Tuning a nanobody against a DUF6148 family protein

The starting design is a 123-residue nanobody that rests its CDR1 and CDR3 loops against the helices of a DUF6148 family protein from Bacillales, with CDR3 also reaching a short target loop.

Target sequence: MSNIKNELVDAQEMLKLWRDAEKNLASGRVKSYAVGSRNLTYLDLKEITERITYWENKVKKLKILASGRQIRRAKRFIPRDL

Starting nanobody: QVQLQESGGGLVQAGGSLRLSCTASGRTSIIEATGWFRQAPGKEREFVATVDSSGSSTDYADSVKGRFTISRDNAKNTVYLQMNSLKPEDTAVYYCAADLFPGSRDESRYDYWGQGTQVTVSS

Modelled complex:
Amino acid sequence: MSNIKNELVDAQEMLKLWRDAEKNLASGRVKSYAVGSRNLTYLDLKEITERITYWENKVKKLKILASGRQIRRAKRFIPRDL
Amino acid sequence: QVQLQESGGGLVQAGGSLRLSCTASGRTSIIEATGWFRQAPGKEREFVATVDSSGSSTDYADSVKGRFTISRDNAKNTVYLQMNSLKPEDTAVYYCAADLFPGSRDESRYDYWGQGTQVTVSS
């Protein structure tokens, strides 16, 4: 059975990975940045941005799923502004 | 970190079949797609097939469609490439690759690669 909390942790770590790559390459701090078998450079920044957007959206969806399940099971929690 | 290991390559006569396996280890939960690529001597590496992490979305190169089937067994962290009706033109080193992003035919997008396994199809 898929665990939403584990999926959220994985998604957050992937988002951090690509944000770190963007930060290091865009600032000129490094000439290349390794991810797995790849050596990314400044020329890859468009792809890096696409991956950041993907993971941002996935994290957002997973937070909603995790929050919705928890809120729906809490008996004393009734605020309409949630 | 993800490691990939291919197996199942070998020598087979034209018209025969082989099944390749790609076993993933390490942080396998972050793999979004797994694909197969191949490189024949003197040629550029080319896309063969890809499957998403659920096993439900697949894509194939036109040259292998109808003959090759990609599938996965998530309990074993293994992706299979069943190759039927093999032709001498299928002779190549076959590579397994993992993408931490939705799969693509573009080999440059894949983040982890195996070492490759030789498939030789004799006429």

Numbering is sequential along each chain, with no antibody scheme applied. CDR1 meets target D10, E13 and M14, as well as Y54, W55 and K58. CDR3 covers target M14, the helix face from E47 to Y54, and the stretch from G36 to R38. All structures and binding effects here are computed predictions, not measurements. Each variant makes substitutions in the working design, the best nanobody so far.

What does R27P do, given that this CDR1 arginine forms salt bridges with target D10 and E13? It is predicted to impair binding. The variant cannot be placed reliably on the target, plausibly because proline has no charge to offer those acids.

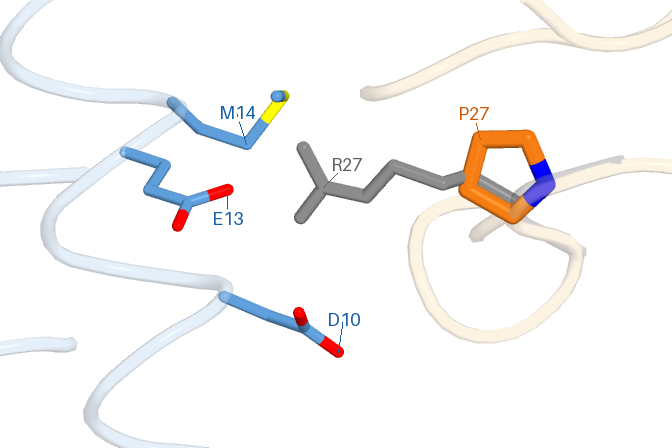
R27P is overlaid on the earlier pose near target D10, E13 and M14, with the old side chain gray, the new one orange and target residues blue. Each close-up shows one of several predicted models, with close polar atoms joined by dashes; only those that persist from model to model count as bonds in the text.

How does I30F+F101Y fare, when I30 in CDR1 lies against target D10 and M14, and F101 in CDR3 against E50, R51 and Y54? The predicted effect is strongly negative, and no dependable pose emerges. Phenylalanine may be too bulky at position 30, though neither substitution is tested alone.

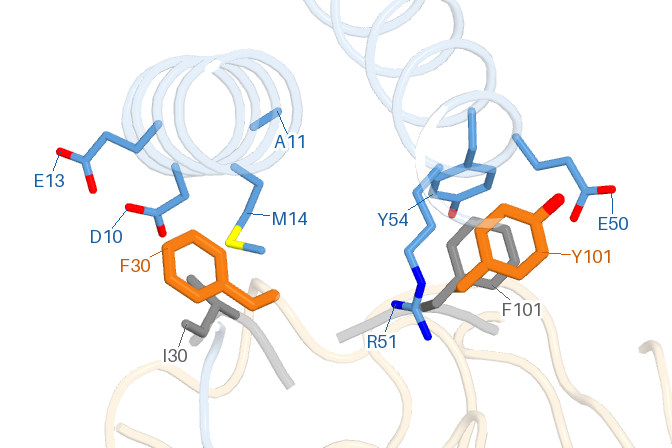
I30F+F101Y is shown with target residues including D10, M14, R51 and Y54.

Y112 in CDR3 rests on target G36, so what follows when Y112F removes its hydroxyl? This is expected to hurt. The pose becomes uncertain, and the original contacts do not explain why the hydroxyl should matter.

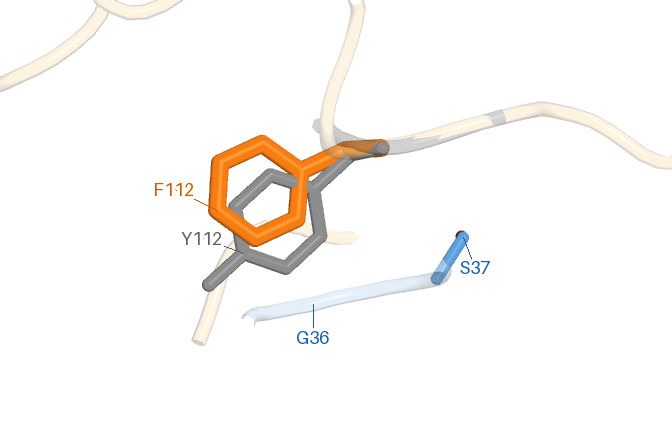
Y112F is overlaid on the earlier pose beside target G36 and S37.

What about D99W+R109E in CDR3, where D99 forms a salt bridge with target R51, and R109 does so with E47 and E50? The variant is expected to be a weaker binder and has no clear placement. A likely cause is that E109 brings negative charge to an acidic patch, although the large tryptophan could contribute.

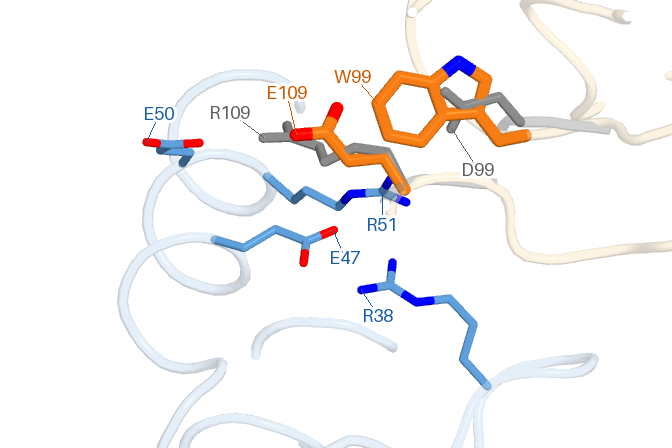
D99W+R109E is overlaid on the earlier pose among target R38, E47, E50 and R51.

What happens with R27P+L100T, which gives up the salt bridges to target D10 and E13 and replaces a CDR3 leucine touching M14? It is predicted to boost binding greatly and becomes the working design. P27 leans on target D10, while T100 keeps the M14 contact and hydrogen-bonds to R51 and, through backbone, to W55. Nanobody I30 now reaches target W55 as E32 leaves it, and framework W113 meets target S37. Since R27P alone is unfavorable, the gain points to L100T, probably because threonine adds polar bonding while retaining some nonpolar surface.

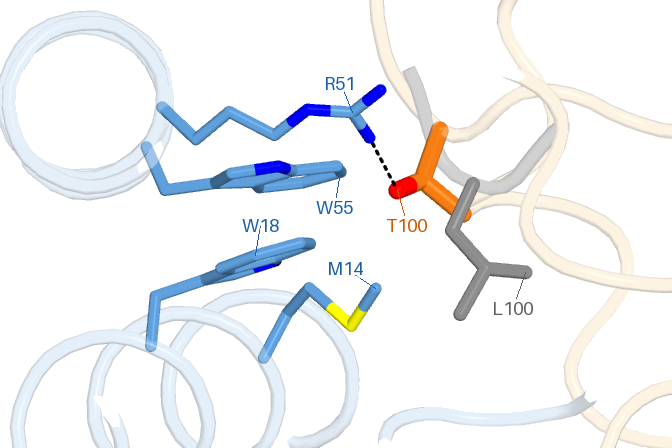
L100T is shown with target M14, W18, R51 and W55.

Where does S29K+S108W lead, given that S29 in CDR1 hydrogen-bonds to target D10 and S108 in CDR3 has a backbone hydrogen bond with R38? It is predicted to diminish binding sharply, leaving no trustworthy pose. Either site may lack room for a much larger side chain.

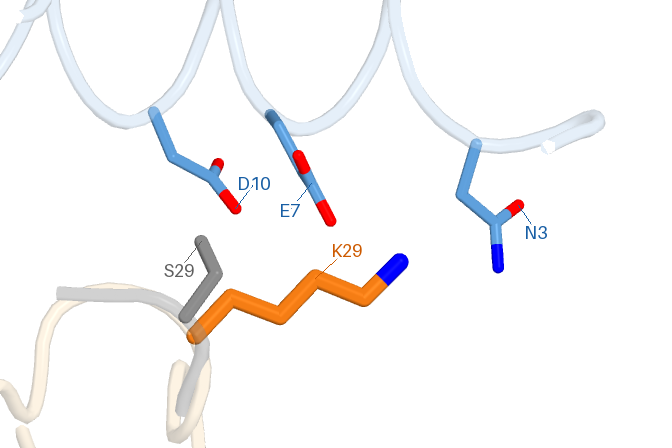
S29K is shown with target N3, E7 and D10.

What comes of I30T+F101Y, with I30 touching target D10, M14 and W55, and F101 touching E50, R51 and Y54? The pair is predicted to improve binding and joins the working design. Both new residues keep the same neighbors. Their hydroxyls may suit these partly charged surroundings, but no new hydrogen bond appears, and neither substitution can take sole credit.

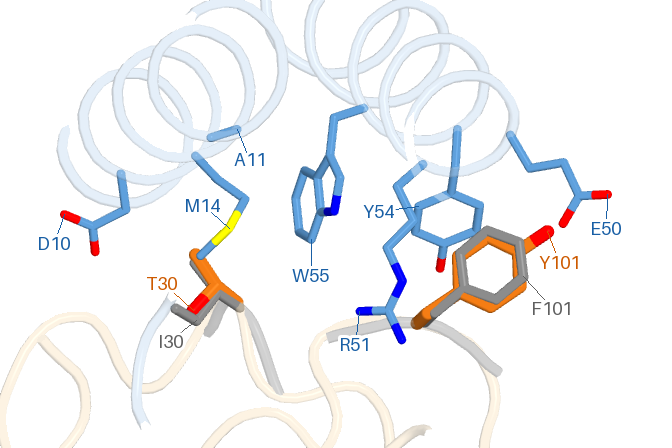
I30T+F101Y is shown with target residues including D10, M14, R51, Y54 and W55.

How does P27G+S108D turn out, when P27 rests on target D10 and S108 shares a backbone hydrogen bond with R38? The predicted effect is negative. G27 only grazes target D10, while D108 keeps the backbone bond. Glycine may cost CDR1 both contact and stiffness, though the added charge could also matter.

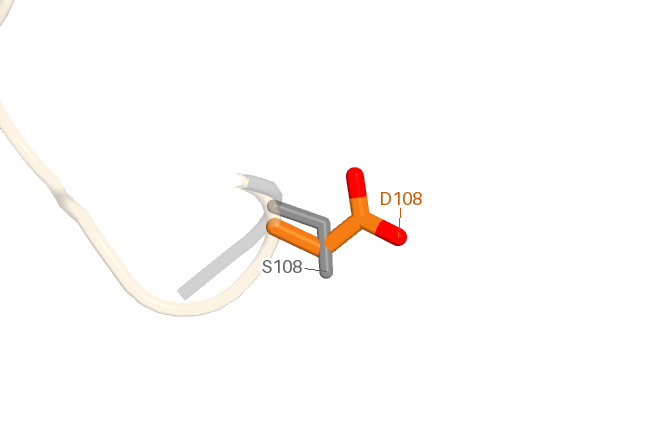
S108D is shown with no target residue near enough to draw.

What if P27V+P102G replaces the CDR1 proline against target D10 and the CDR3 proline against Y54? The result is expected to be a much weaker binder. V27 still meets target D10, but G102 makes no lasting contact, and nanobody R109 loses a backbone hydrogen bond to target R38. Losing the rigid ring against Y54 seems the likeliest cause.

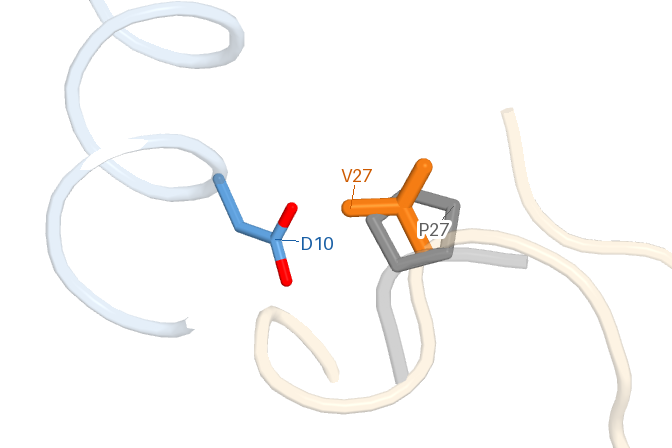
P27V is shown beside target D10.

D99 pairs with target R51, while R109 has a salt bridge to E47 and backbone hydrogen bonds to R38 and R51, so what does D99N+R109I do? It is predicted to impair binding. N99 hydrogen-bonds to target R51, and I109 keeps the backbone bonds but loses E47. That missing charge pair probably accounts for some of the decline.

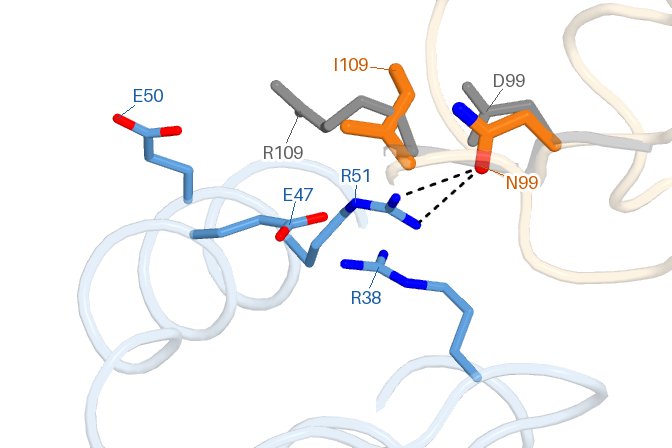
D99N+R109I is shown with target R38, E47, E50 and R51.

What is the effect of E32T, at a CDR1 glutamate that lies against target Y54, hydrogen-bonds to it and forms a salt bridge with K58? It is expected to hurt badly. T32 scarcely reaches Y54, and nanobody R109 loses its backbone bond to target R38. Threonine appears too short to engage the glutamate's partners.

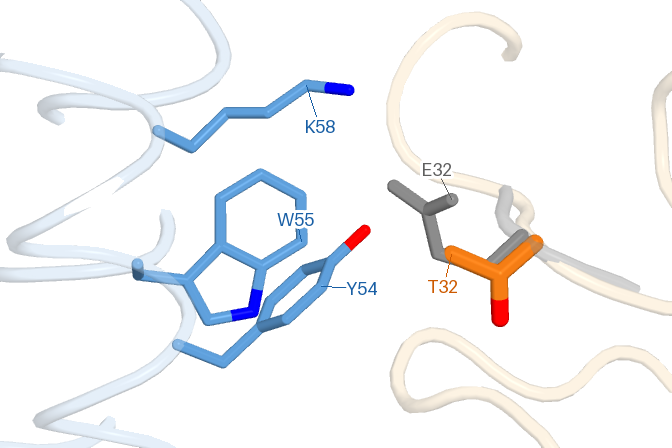
E32T is shown with target Y54, W55 and K58.

How about Y101K+Y110N in CDR3, where Y101 covers target E50, R51 and Y54, and Y110 only brushes R38? The predicted effect is severely negative, and the pose is unresolved. Lysine removes a ring and may be repelled by target R51, while Y110 might be needed to support its own loop.

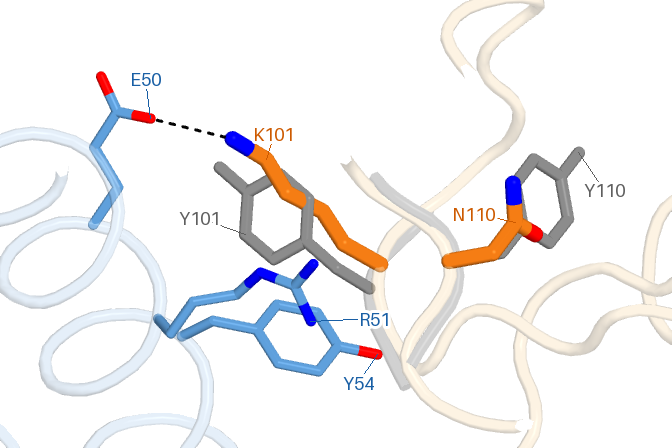
Y101K+Y110N is shown with target E50, R51 and Y54.

S29 touches target E7 and hydrogen-bonds to D10, and Y112 sits over G36, so what follows from S29E+Y112R? It is predicted to diminish binding greatly, with no credible placement. Glutamate may be repelled by the target's nearby acids, and arginine may be a poor stand-in for a ring.

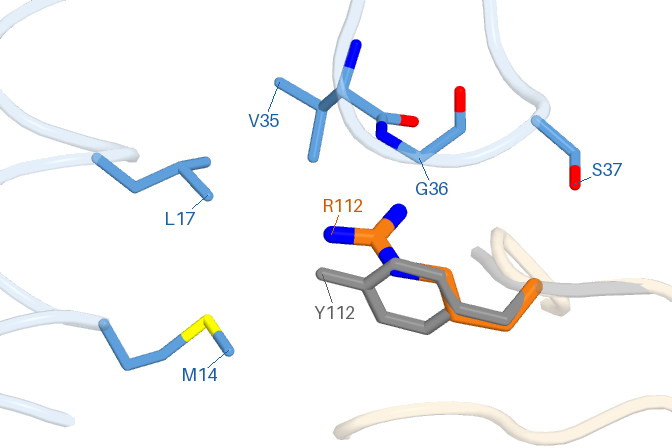
Y112R is overlaid on the earlier pose near target M14, L17, V35, G36 and S37.

What does Y101F+R109E bring, restoring phenylalanine against target E50, R51 and Y54 while reversing the charge paired with E47? This variant is expected to be a far weaker binder, and its position on the target is unclear. Repulsion between E109 and the target's acids would fit both variants carrying R109E, though the lost hydroxyl may add to the cost.

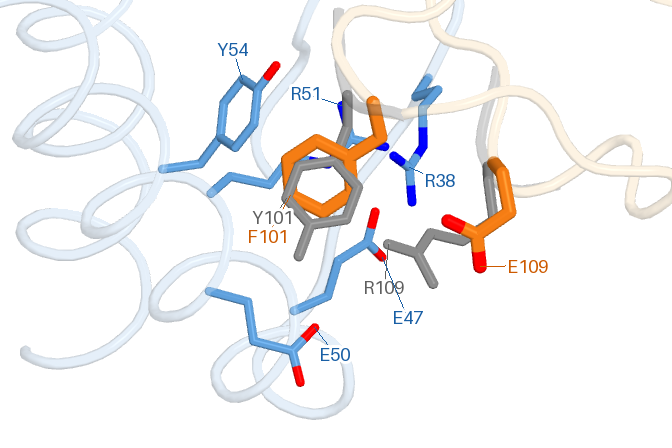
Y101F+R109E is overlaid on the earlier pose among target R38, E47, E50, R51 and Y54.

And Y101L alone, at the tyrosine that spans target E50, R51 and Y54? It is predicted to impair binding severely. L101 touches target R51 and Y54 but misses E50, and the backbone bonds from nanobody T100 to target W55 and from nanobody R109 to target R38 disappear. A broad, flat ring seems to seat CDR3 in a way that branched leucine cannot.

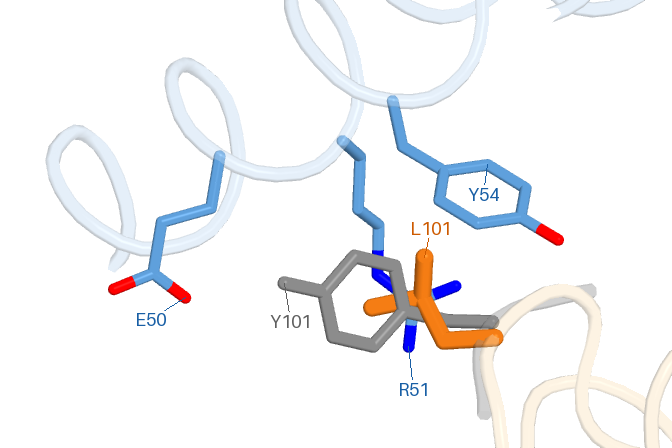
Y101L is shown with target E50, R51 and Y54.

What happens when Y112L puts leucine in place of the ring lying on target G36? The predicted effect is strongly negative. L112 merely skims target S37. Nanobody D111 gains a backbone hydrogen bond to S37 but no longer nestles against target R38, and nanobody W113 loses its hold on S37. Glycine leaves the target backbone exposed, and a ring lying there probably helps position the neighboring nanobody residues.

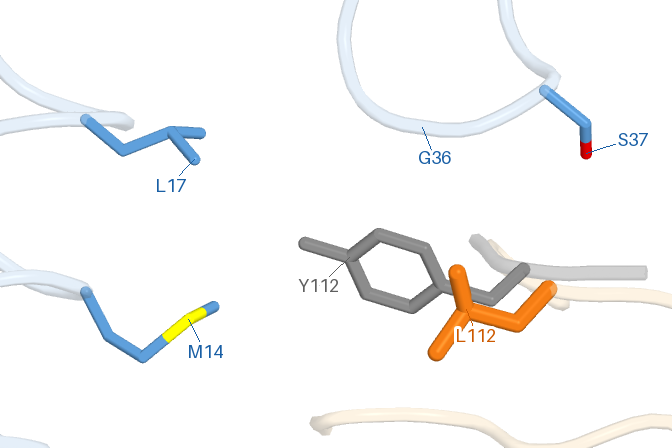
Y112L is shown with target M14, L17, G36 and S37.

How does D99V fare, replacing the aspartate that forms a salt bridge with target R51? It is expected to help, and it enters the working design. V99 hardly contacts R51, and nanobody R109 loses its backbone bond to target R38, so the contacts do not explain the gain. Perhaps valine steadies the loop, while nanobody D111 already supplies a charge partner for R51.

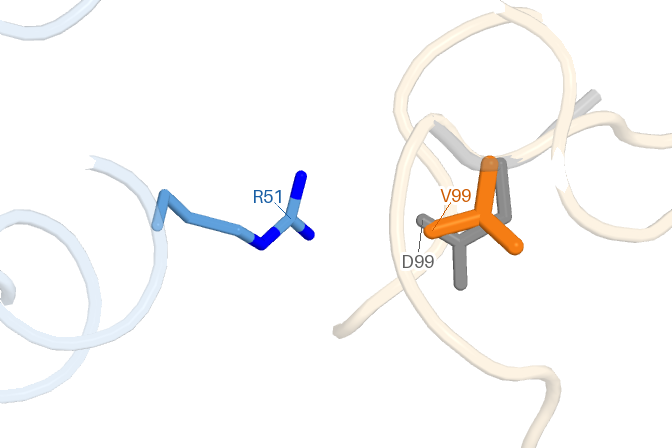
D99V is shown beside target R51.

What of E32Q+S108N, where E32 engages target Y54 and K58, and S108 has its backbone bond with R38? Predicted binding is essentially unchanged, and the working design stays as it is. Q32 hydrogen-bonds to target Y54 and K58 and lies against Y54 and W55, while N108 keeps the backbone bond. This suggests that reach and hydrogen bonding matter more than charge at position 32.

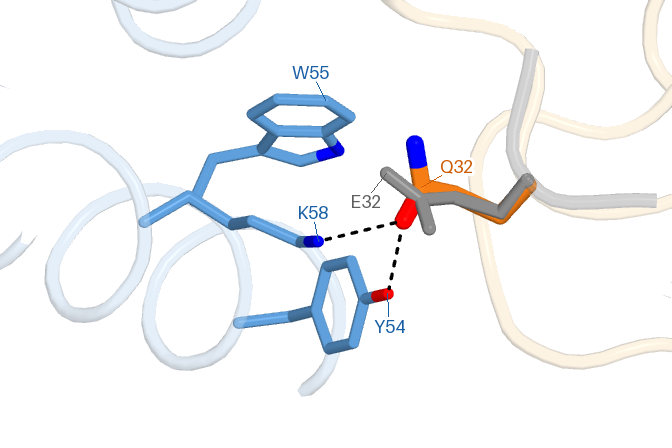
E32Q is shown with target Y54, W55 and K58.

The best design overall carries R27P+I30T+D99V+L100T+F101Y. Its interface is modelled with confidence, and it is expected to be a much stronger binder than the start.

Final nanobody: QVQLQESGGGLVQAGGSLRLSCTASGPTSTIEATGWFRQAPGKEREFVATVDSSGSSTDYADSVKGRFTISRDNAKNTVYLQMNSLKPEDTAVYYCAAVTYPGSRDESRYDYWGQGTQVTVSS

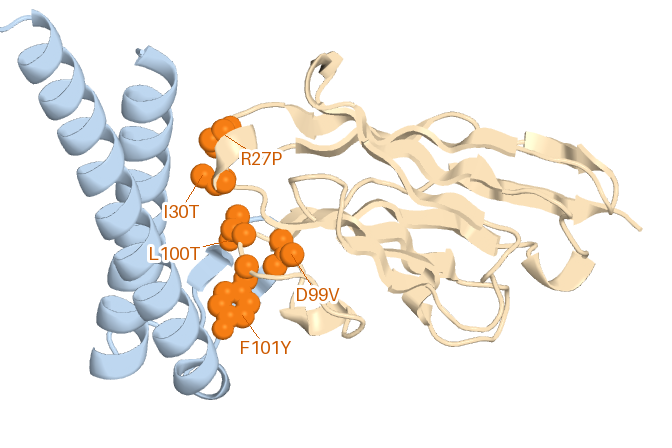
The final complex shows the target in pale blue and the nanobody in pale orange, with side chains that differ from the start as orange spheres.

For this target, the predictions favor a CDR3 with threonine at 100 to meet target M14, R51 and W55, an aromatic ring at 101 across E50, R51 and Y54, and proline at 102 against Y54. They also favor arginine at 109 facing target E47 and E50, and tyrosine at 112 over G36. Nanobody D111 and W113, never varied, hold the target around S37. Valine is preferred to aspartate at 99, so not every salt bridge needs keeping.

In CDR1, the predictions favor small polar residues at 29 and 30 near target D10, and a long hydrogen-bonding side chain at 32 that reaches Y54 and K58. Proline at 27 is supported only alongside T100. They argue against shortening residue 32 or putting leucine at 101 or 112. Less certainly, because these substitutions come in pairs, they disfavor acids at 29 or 109, bulky residues at 29, 30 or 108, positive charges at 101 or 112, and glycine in place of either interface proline.